Mutating a minibinder against a PIN domain-containing protein

The target is a PIN domain-containing protein from Gammaproteobacteria.

Target sequence: MASRAPSLALSSWPFAGAPSHGACCSKPPTPSWRRCSKGVRRSAMIKTYVDANALIAAFRGDHPASDQALRLLGEPGRAFVASAYLRLETLRKPLFYKREDEIAFMDCYFSAVSLWVPTTDTLVEHALVLAAQRDLGAMDALHAVAALQAGAEVFVTLERPTKPLFHVPGLNTISLHPKQIDL

Starting binder sequence: MEDLLDEIKEEALEEYEKFKEKAEENGRFSEKKLRRYLELLLFEYARYFGIDDRDEFIKEVMEYIKRRARRQ

Backbone model:
């Protein structure tokens, strides 16, 4: 049993500008007490792109959607996909104001992302076209195209379902906005 | 098995105490936000280790931290 105890590399600062794929995600081998592999065969993993506002709400804990957002991040059947645009949106203020707990939260989420969408000129041009066609905000368009390019089956946001983001072809957008909760 | 759970409890407690100490130096401590970060961390542990009873696992670790944090 001589394996080192598992440790998430939460000291991702100061990763200056470079993507830190795997640098903070050195995971140990699966221990013998793990049980899910015996009863879970061919589990469909739902590729899920989570919008910046939902990630922020999951951390803050003082928003009506906060608990729902946090629980969604913990659902075992989801494979999270992301882009550098999410890092930019979620980390710029915590880094500027030195909010160490928020930085650690976001780095923890990003360390478990299974697919990172490359930032390319083509992606930005597709986002421009989509934004012009659907009247999307620039960041919404970048996220939507990144999610489409990653093959995301679900796009999670706090935006109201009346927003154009909910009418992007091929994108299944789910709202956590408080006014949509039946109970 | 139980040794792994104890190890995770201790690592999570160390993480809690590290951030609490640093945040108190800066006057920015929020117990609620720190616990939300720890819950996400435990979701990742549960996913990585294939823990079946995820909710009970997280509850047990968070209760351990709650008990130990009061003994400062």
């Amino acid at each position: 049993m001589a394996s080192r105890a598992p440790s998430l590399a939460l000291s991702s600062w100061p990763f200056a500008g470079a993507p830190s794929h795997g640098a903070c995600c050195s995971k140990p081998p699966t221990p013998s007490w793990r049980r899910c592999s015996k009863g879970v065969r061919r589990s469909a993993m739902i590729k899920t792109y989570v919008d910046a506002n939902a990630l922020i709400a999951a951390f803050r804990g003082d928003h009506p959607a906060s608990d729902q957002a946090l629980r969604l991040l913990g659902e075992p059947g989801r494979a999270f996909v992301a882009s550098a645009y999410l890092r930019l949106e979620t980390l710029r203020k915590p880094l500027f104001y030195k909010r160490e707990d928020e930085i650690a939260f976001m780095d923890c989420y990003f360390s478990a992302v299974s697919l990172w969408v490359p930032t390319t000129d083509t992606l930005v041009e597709h986002a421009l076209v989509l934004a012009a066609q659907r009247d999307l905000g620039a960041m919404d368009a970048l996220h939507a195209v990144a999610a489409l390019q990653a093959g995301a089956e679900v796009f999670v946001t706090l935006e109201r379902p009346t927003k154009p983001l909910f009418h992007v072809p091929g994108l299944n957008t789910i709202s956590l906005h408080p006014k949509q909760i039946d109970l | 098995m139980e040794d792994l759970l104890d190890e995770i409890k201790e690592e999570a407690l160390e993480e809690y105490e590290k951030f609490k100490e640093k945040a108190e130096e800066n006057g920015r401590f929020s117990e609620k936000k720190l616990r939300r970060y720890l819950e996400l961390l435990l979701f990742e542990y549960a996913r990585y280790f294939g823990i079946d009873d995820r909710d009970e696992f997280i509850k047990e670790v968070m209760e351990y931290i709650k008990r130990r944090a009061r003994r400062q």

All structures and outcomes here are a model's predictions, and none has been tested in an experiment.

1. What happens to binding with K22->Y, at a lysine in the binder's first helix that rests against target E100? Predicted binding decreases sharply, and the mutation is dropped. The mutant cannot be placed on the target with confidence, so its contacts are unknown. A flexible, positive lysine probably suits the acidic patch around target E100 better than a bulky, neutral ring.

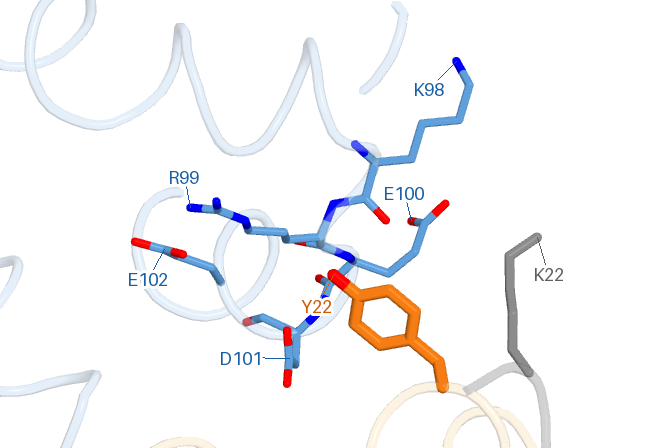
K22->Y laid onto the parent's pose near target K98, R99, E100 and D101, with the old side chain gray, the new one orange and target residues blue. Dashes in these pictures mark polar contacts in a single prediction; the text follows the consensus of the predictions, so the two can differ.

2. Would Y48->F, which removes the hydroxyl from a second-helix tyrosine lying against target P28, give a better binder? No, an equivalent one is predicted, and the parent sequence stays. The binder shifts, its F48 only grazing target P29 while its Y45 meets target W13. The hydroxyl seems to contribute little.

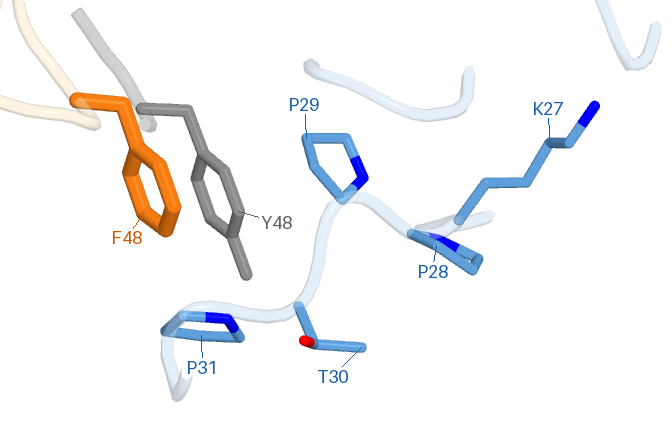
Y48->F with target K27, P28, P29 and T30.

3. Binder K32, in the second helix, just brushes target G61, and binder Y48 leans on target P28. Tighter or looser binding after K32->Q and Y48->A? Neither, really, in the prediction, so both are set aside. The binder repositions, with Q32 still brushing target G61 and A48 making no lasting contact. The ring at position 48 appears dispensable in this parent sequence.

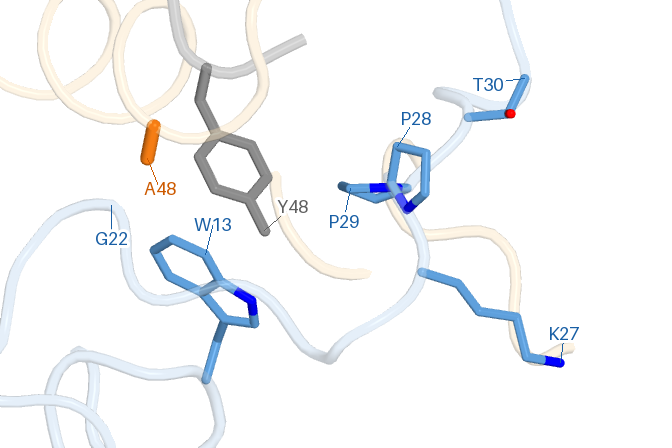
Y48->A with target W13, K27, P28 and P29.

4. What does M1->L do to binding, given that the binder's first residue has no steady hold on the target? Predicted binding stays put, and so does the parent sequence. Leucine finds no partner either, which probably explains why exchanging one hydrophobic side chain for another matters so little here.

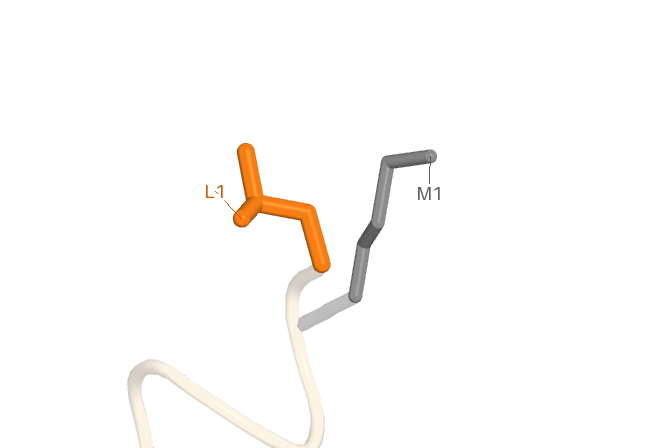
M1->L with the old binder laid onto the new pose and no target residue close enough to draw.

5. Binder E7, in the first helix, has no regular target partner, while binder Y48 touches target P28. Would E7->Y with Y48->E make a better binder? No, the model predicts an equivalent one, and neither mutation is kept. The binder moves, and neither new side chain settles on the target. Again, losing the contact with target P28 seems to cost little.

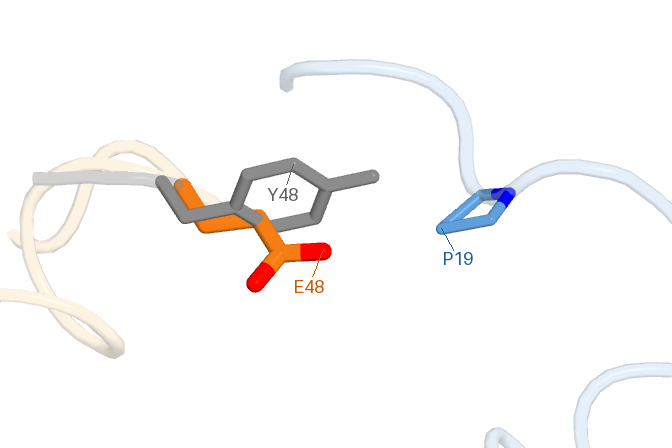
Y48->E near target P19, with the old binder laid onto the new pose.

6. Tighter or looser after E11->V and E44->N, when binder E11 in the first helix has no stable contact and binder E44 in the second lies against target A112? Tighter, by prediction, and this mutant becomes the parent sequence. The binder resettles, with V11 against target W13 and N44 touching target F15 and hydrogen bonding to the backbone of target C108. Binder L41 also gains target F15 and A16, and binder Y45 gains target W13. Replacing the charged glutamates plausibly lets this hydrophobic target loop lie against both helices, though neither mutation can be credited alone.

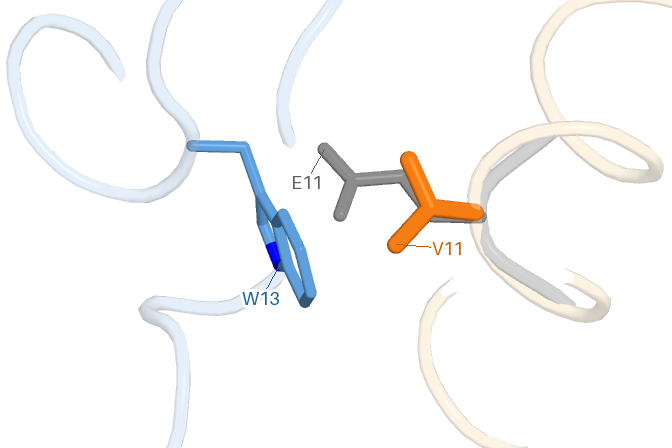
E11->V beside target W13, with the old binder laid onto the new pose.

7. Binder R36, in the second helix, hydrogen bonds to the backbone of target A58, F59 and S66, lies against target G61, S66 and L70, and forms a salt bridge with target D67. What happens to binding with R36->V? Predicted binding falls steeply, so the arginine stays. Valine touches target F59, L70 and F105, but the polar bonds are gone. The binder shifts, and its V11, E39 and L41 lose target W13, L70 and A16, respectively. A short hydrophobic side chain apparently cannot replace arginine's reach, charge and hydrogen bond donors.

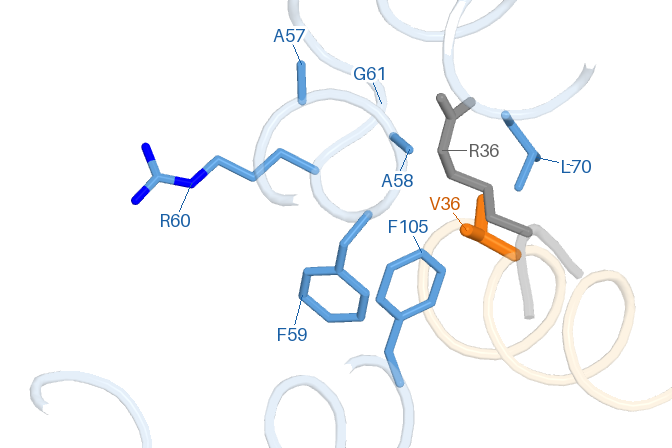
R36->V with target A58, F59, G61, L70 and F105.

8. Binder N44 touches target F15 and bonds to the backbone of target C108, while binder F49, farther along the second helix, rests on target W33. Would N44->A with F49->L give a better binder? No, a much worse one is predicted, and the pair is discarded. L49 keeps target W33 and A44 meets target W13, but the backbone bond disappears. In the altered pose, binder V11 leaves target W13 and binder L41 leaves target F15 and A16. Losing the asparagine may unseat the target loop, although the smaller side chain at position 49 could share the blame.

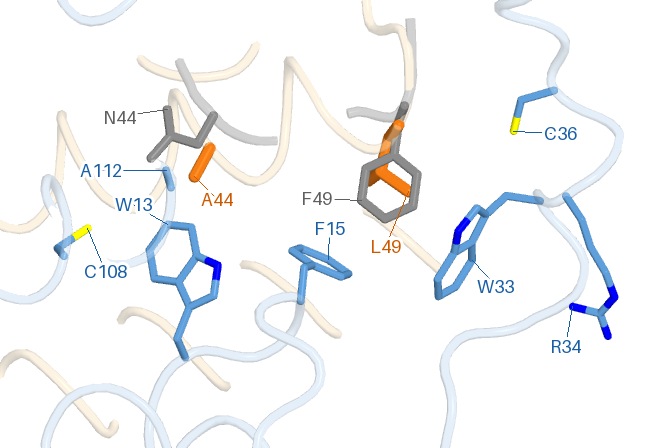
N44->A and F49->L with target W13, F15, W33, C108 and A112.

9. Tighter or looser after M1->E, at the binder's still unengaged first residue? Neither, according to the model, and the parent sequence keeps its methionine. The glutamate does reach target S32, but a contact from a presumably mobile chain end may be worth little.

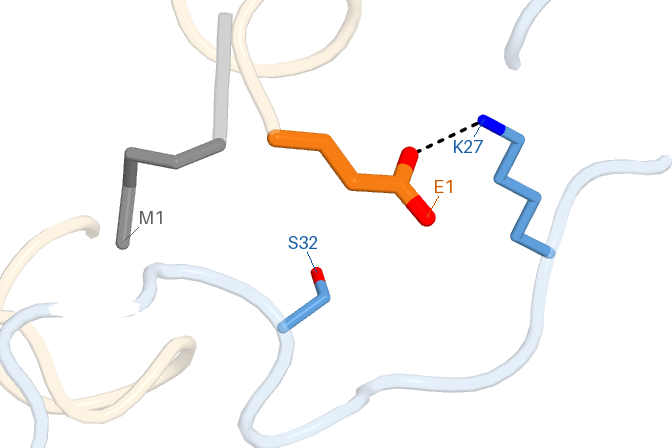
M1->E near target K27 and S32, with the old binder laid onto the new pose.

10. Binder Y37, in the second helix, sits against target A104, F105 and C108, and binder D52, in a loop, skims target K38 and G39. How does binding respond to Y37->V with D52->E? It is predicted to decrease, and neither mutation goes forward. V37 touches target F59, A104 and F105 but not C108, and E52 has no steady partner. As the binder shifts, its V11 loses target W13, its L41 loses target A16, and its Y45 loses a hydrogen bond to the backbone of target P14. Valine may be too small to fill the tyrosine's place, but its effect is not isolated.

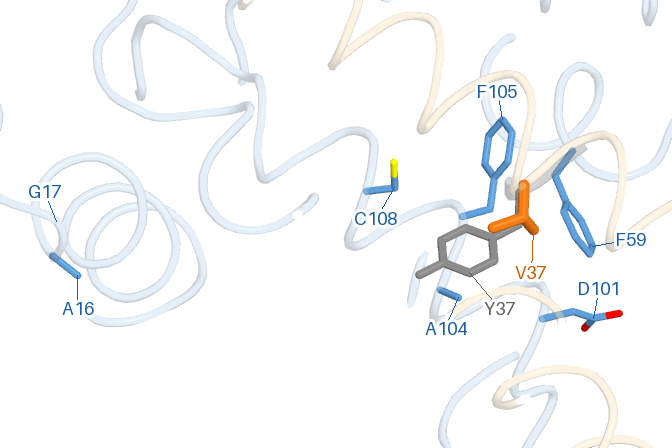
Y37->V with target F59, A104, F105 and C108.

11. Would Y45->F give a better binder, where the second-helix tyrosine lies along target W13, P14 and F15 and hydrogen bonds to the backbone of P14? No, a comparable one is expected, so the parent sequence stands. In a shifted pose, F45 contacts target L10 and W13, and binder L41 lets go of target A16. The hydrogen bond seems expendable when an aromatic ring still meets the loop.

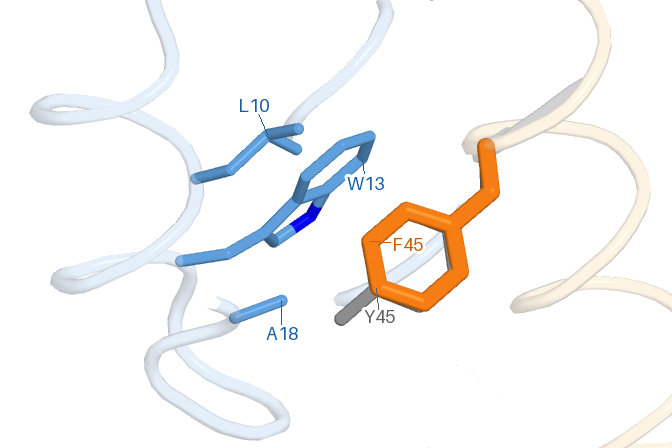
Y45->F near target L10, W13 and A18, with the old binder laid onto the new pose.

12. Tighter or looser after E14->Q, at a first-helix position with no persistent target contact? Neither, as computed, and the mutation is left behind. Glutamine comes to rest on target L10, but this contact and the loss of the charge appear to make little net difference.

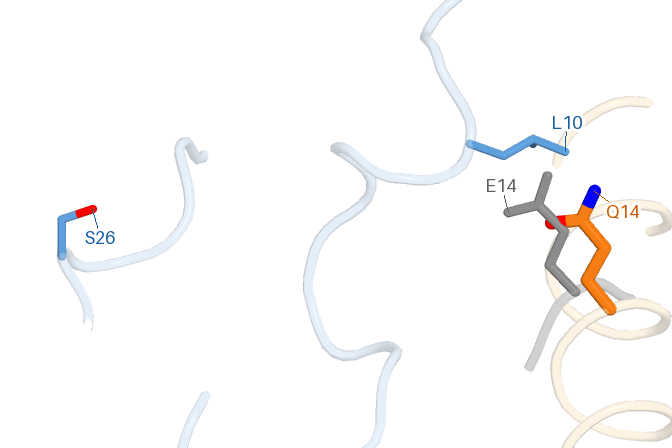
E14->Q with target L10 and S26.

13. What happens to binding with E7->Q, now that binder E7 lies against target W13? Predicted binding holds steady, and the parent sequence is unchanged. Glutamine keeps that contact, suggesting that it does not depend on charge. Elsewhere, binder K32 settles against target G61 and bonds to its backbone, without evident benefit.

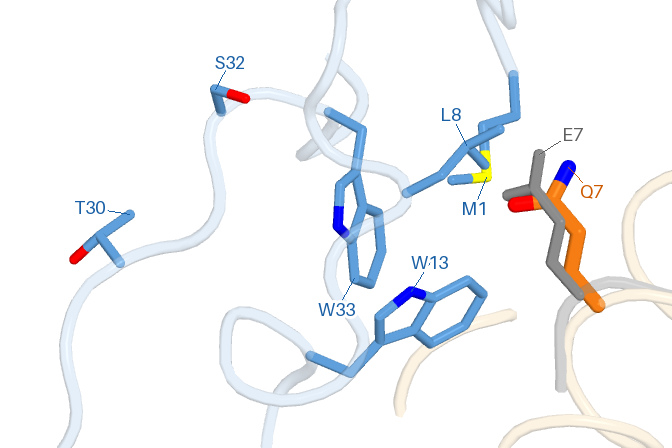
E7->Q with target L8, W13, S32 and W33.

14. Binder R28, in a loop, sits near the like charge of target R99, and binder Y45 covers target W13, P14 and F15 while bonding to the P14 backbone. Would R28->K with Y45->R make a better binder? No, a worse one is predicted, and both are dropped. K28 has no steady contact and R45 only grazes target A18. The binder moves, parting its V11 from target W13 and its L41 from target F15 and A16. A charged residue at position 45 probably suits the hydrophobic loop poorly, though an effect of R28->K cannot be excluded.

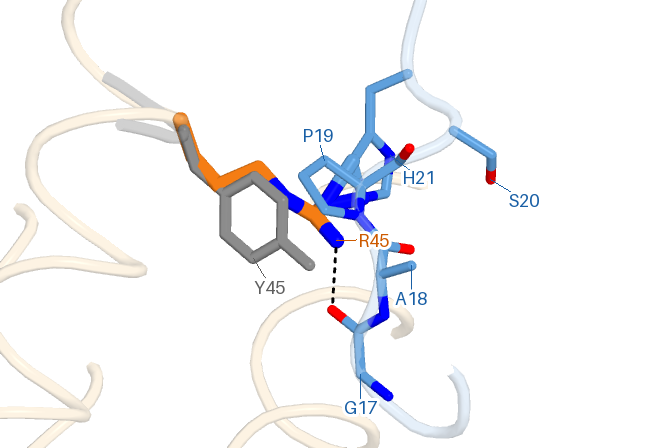
Y45->R near target G17, A18 and P19, with the old binder laid onto the new pose.

15. Binder F19, in the first helix, contacts target E100 and A104, and binder F43, in the second, contacts target L70, R71 and G74. Tighter or looser after F19->A and F43->Y? Neither, really, in the model, so the parent sequence remains. A19 no longer holds the target, while Y43 keeps the same partners. The large ring at position 19 may be unnecessary, unless the two mutations offset each other.

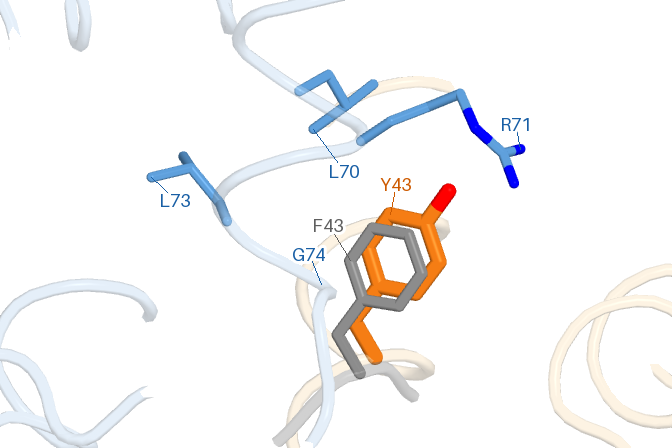
F43->Y with target L70, R71, L73 and G74.

16. What happens to binding if F19->L alone replaces that ring beside target E100 and A104? Predicted binding increases, and this mutant becomes the parent sequence. Leucine keeps the same partners, while binder E10 gains target L8 and binder E15 gains target L10. The local contacts do not explain the improvement. Perhaps leucine lets the first helix sit more comfortably while preserving packing that alanine is too short to make.

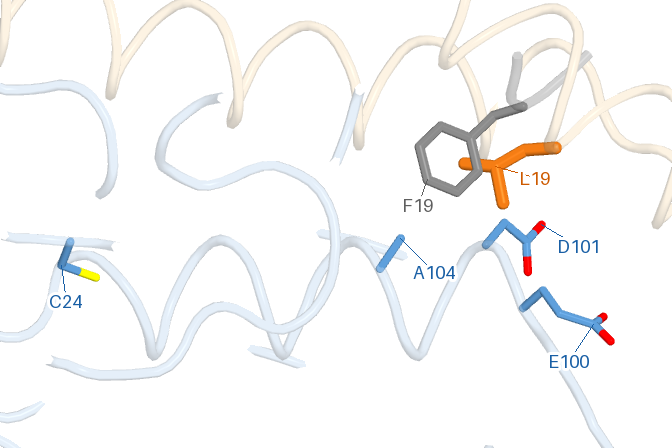
F19->L with target C24, E100, D101 and A104.

17. Would R54->W give a better binder, at a third-helix arginine that hydrogen bonds to the backbone of target G74? No, the prediction is for an equivalent one, and the arginine is retained. Tryptophan lies across target G74, E75 and P76. Binder F43 gains target L73 and binder N44 gains target A112, while binder E10 loses target L8. The added packing may roughly repay what is lost.

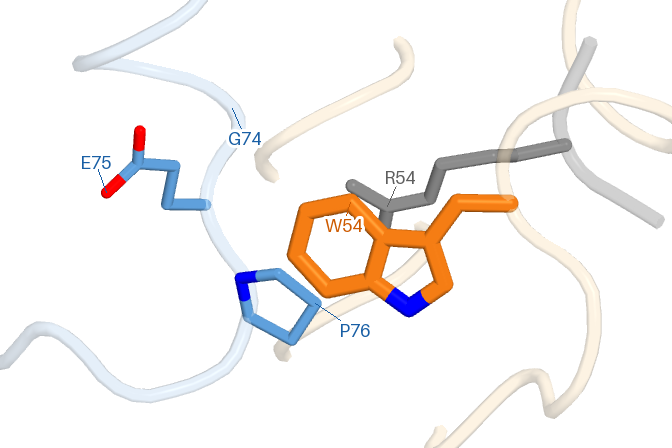
R54->W with target G74, E75 and P76.

18. Binder E14 lightly touches target L8, A9 and L10, while binder R36 bonds to the backbone of target A58, F59 and S66, pairs with target D67 and rests on target G61, S66 and L70. Tighter or looser after E14->G and R36->Y? Far looser, by prediction, and neither is kept. G14 has no lasting contact. Y36 touches target G61 and L70 and hydrogen bonds to target D67, but lacks the salt bridge and backbone bonds. The shifted binder gains contacts with target S32 and W33, while its E10 and E15 lose target L8 and L10. Given the valine result, losing arginine is the likely cause, although glycine may also weaken the first helix.

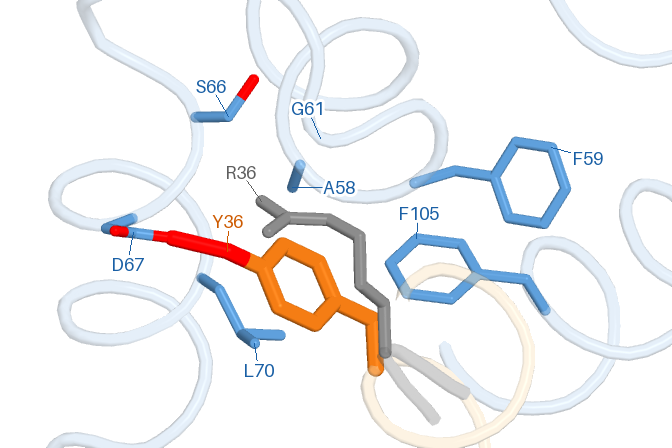
R36->Y with target A58, F59, G61, S66, D67 and L70.

The best design overall carries E11->V, F19->L and E44->N. It is predicted to be a far better binder than the starting design, and its interface is modelled with confidence.

Final binder sequence: MEDLLDEIKEVALEEYEKLKEKAEENGRFSEKKLRRYLELLLFNYARYFGIDDRDEFIKEVMEYIKRRARRQ

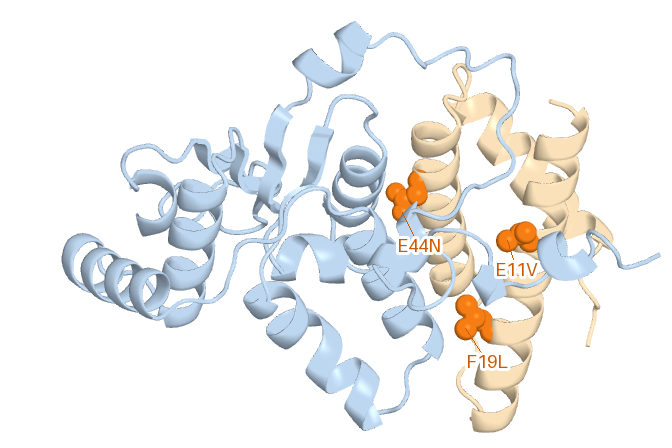
The whole final complex, with the target pale blue, the binder pale orange and the side chains that differ from the start shown as orange spheres.

What does this target want from a binder? The predictions favor an interface built on the binder's second helix, anchored by an arginine at position 36 that can pair with target D67 and donate hydrogen bonds to the nearby backbone. Next to it, binder Y37, L40 and F43 lay large hydrophobic side chains on the target helices bearing L70, L73, F105 and C108, although L40 is never varied and Y37 changes only in a double mutant.

The predictions also favor an uncharged surface for the target loop from W13 to A16, supplied by binder V11 and N44, introduced together, along with L41 and an aromatic ring at position 45. Facing target E100 and A104, they prefer leucine to phenylalanine at binder position 19, and lysine to tyrosine at position 22.

The changes to avoid, on these predictions, are replacing binder R36 and putting tyrosine in place of K22. Less certainly, because the evidence comes from double mutants, they include shrinking Y37, placing a charge at position 45, and trimming N44 and F49 together. The mutations tried at binder positions 1, 7, 32, 48 and 54 make little predicted difference, even when they add a contact.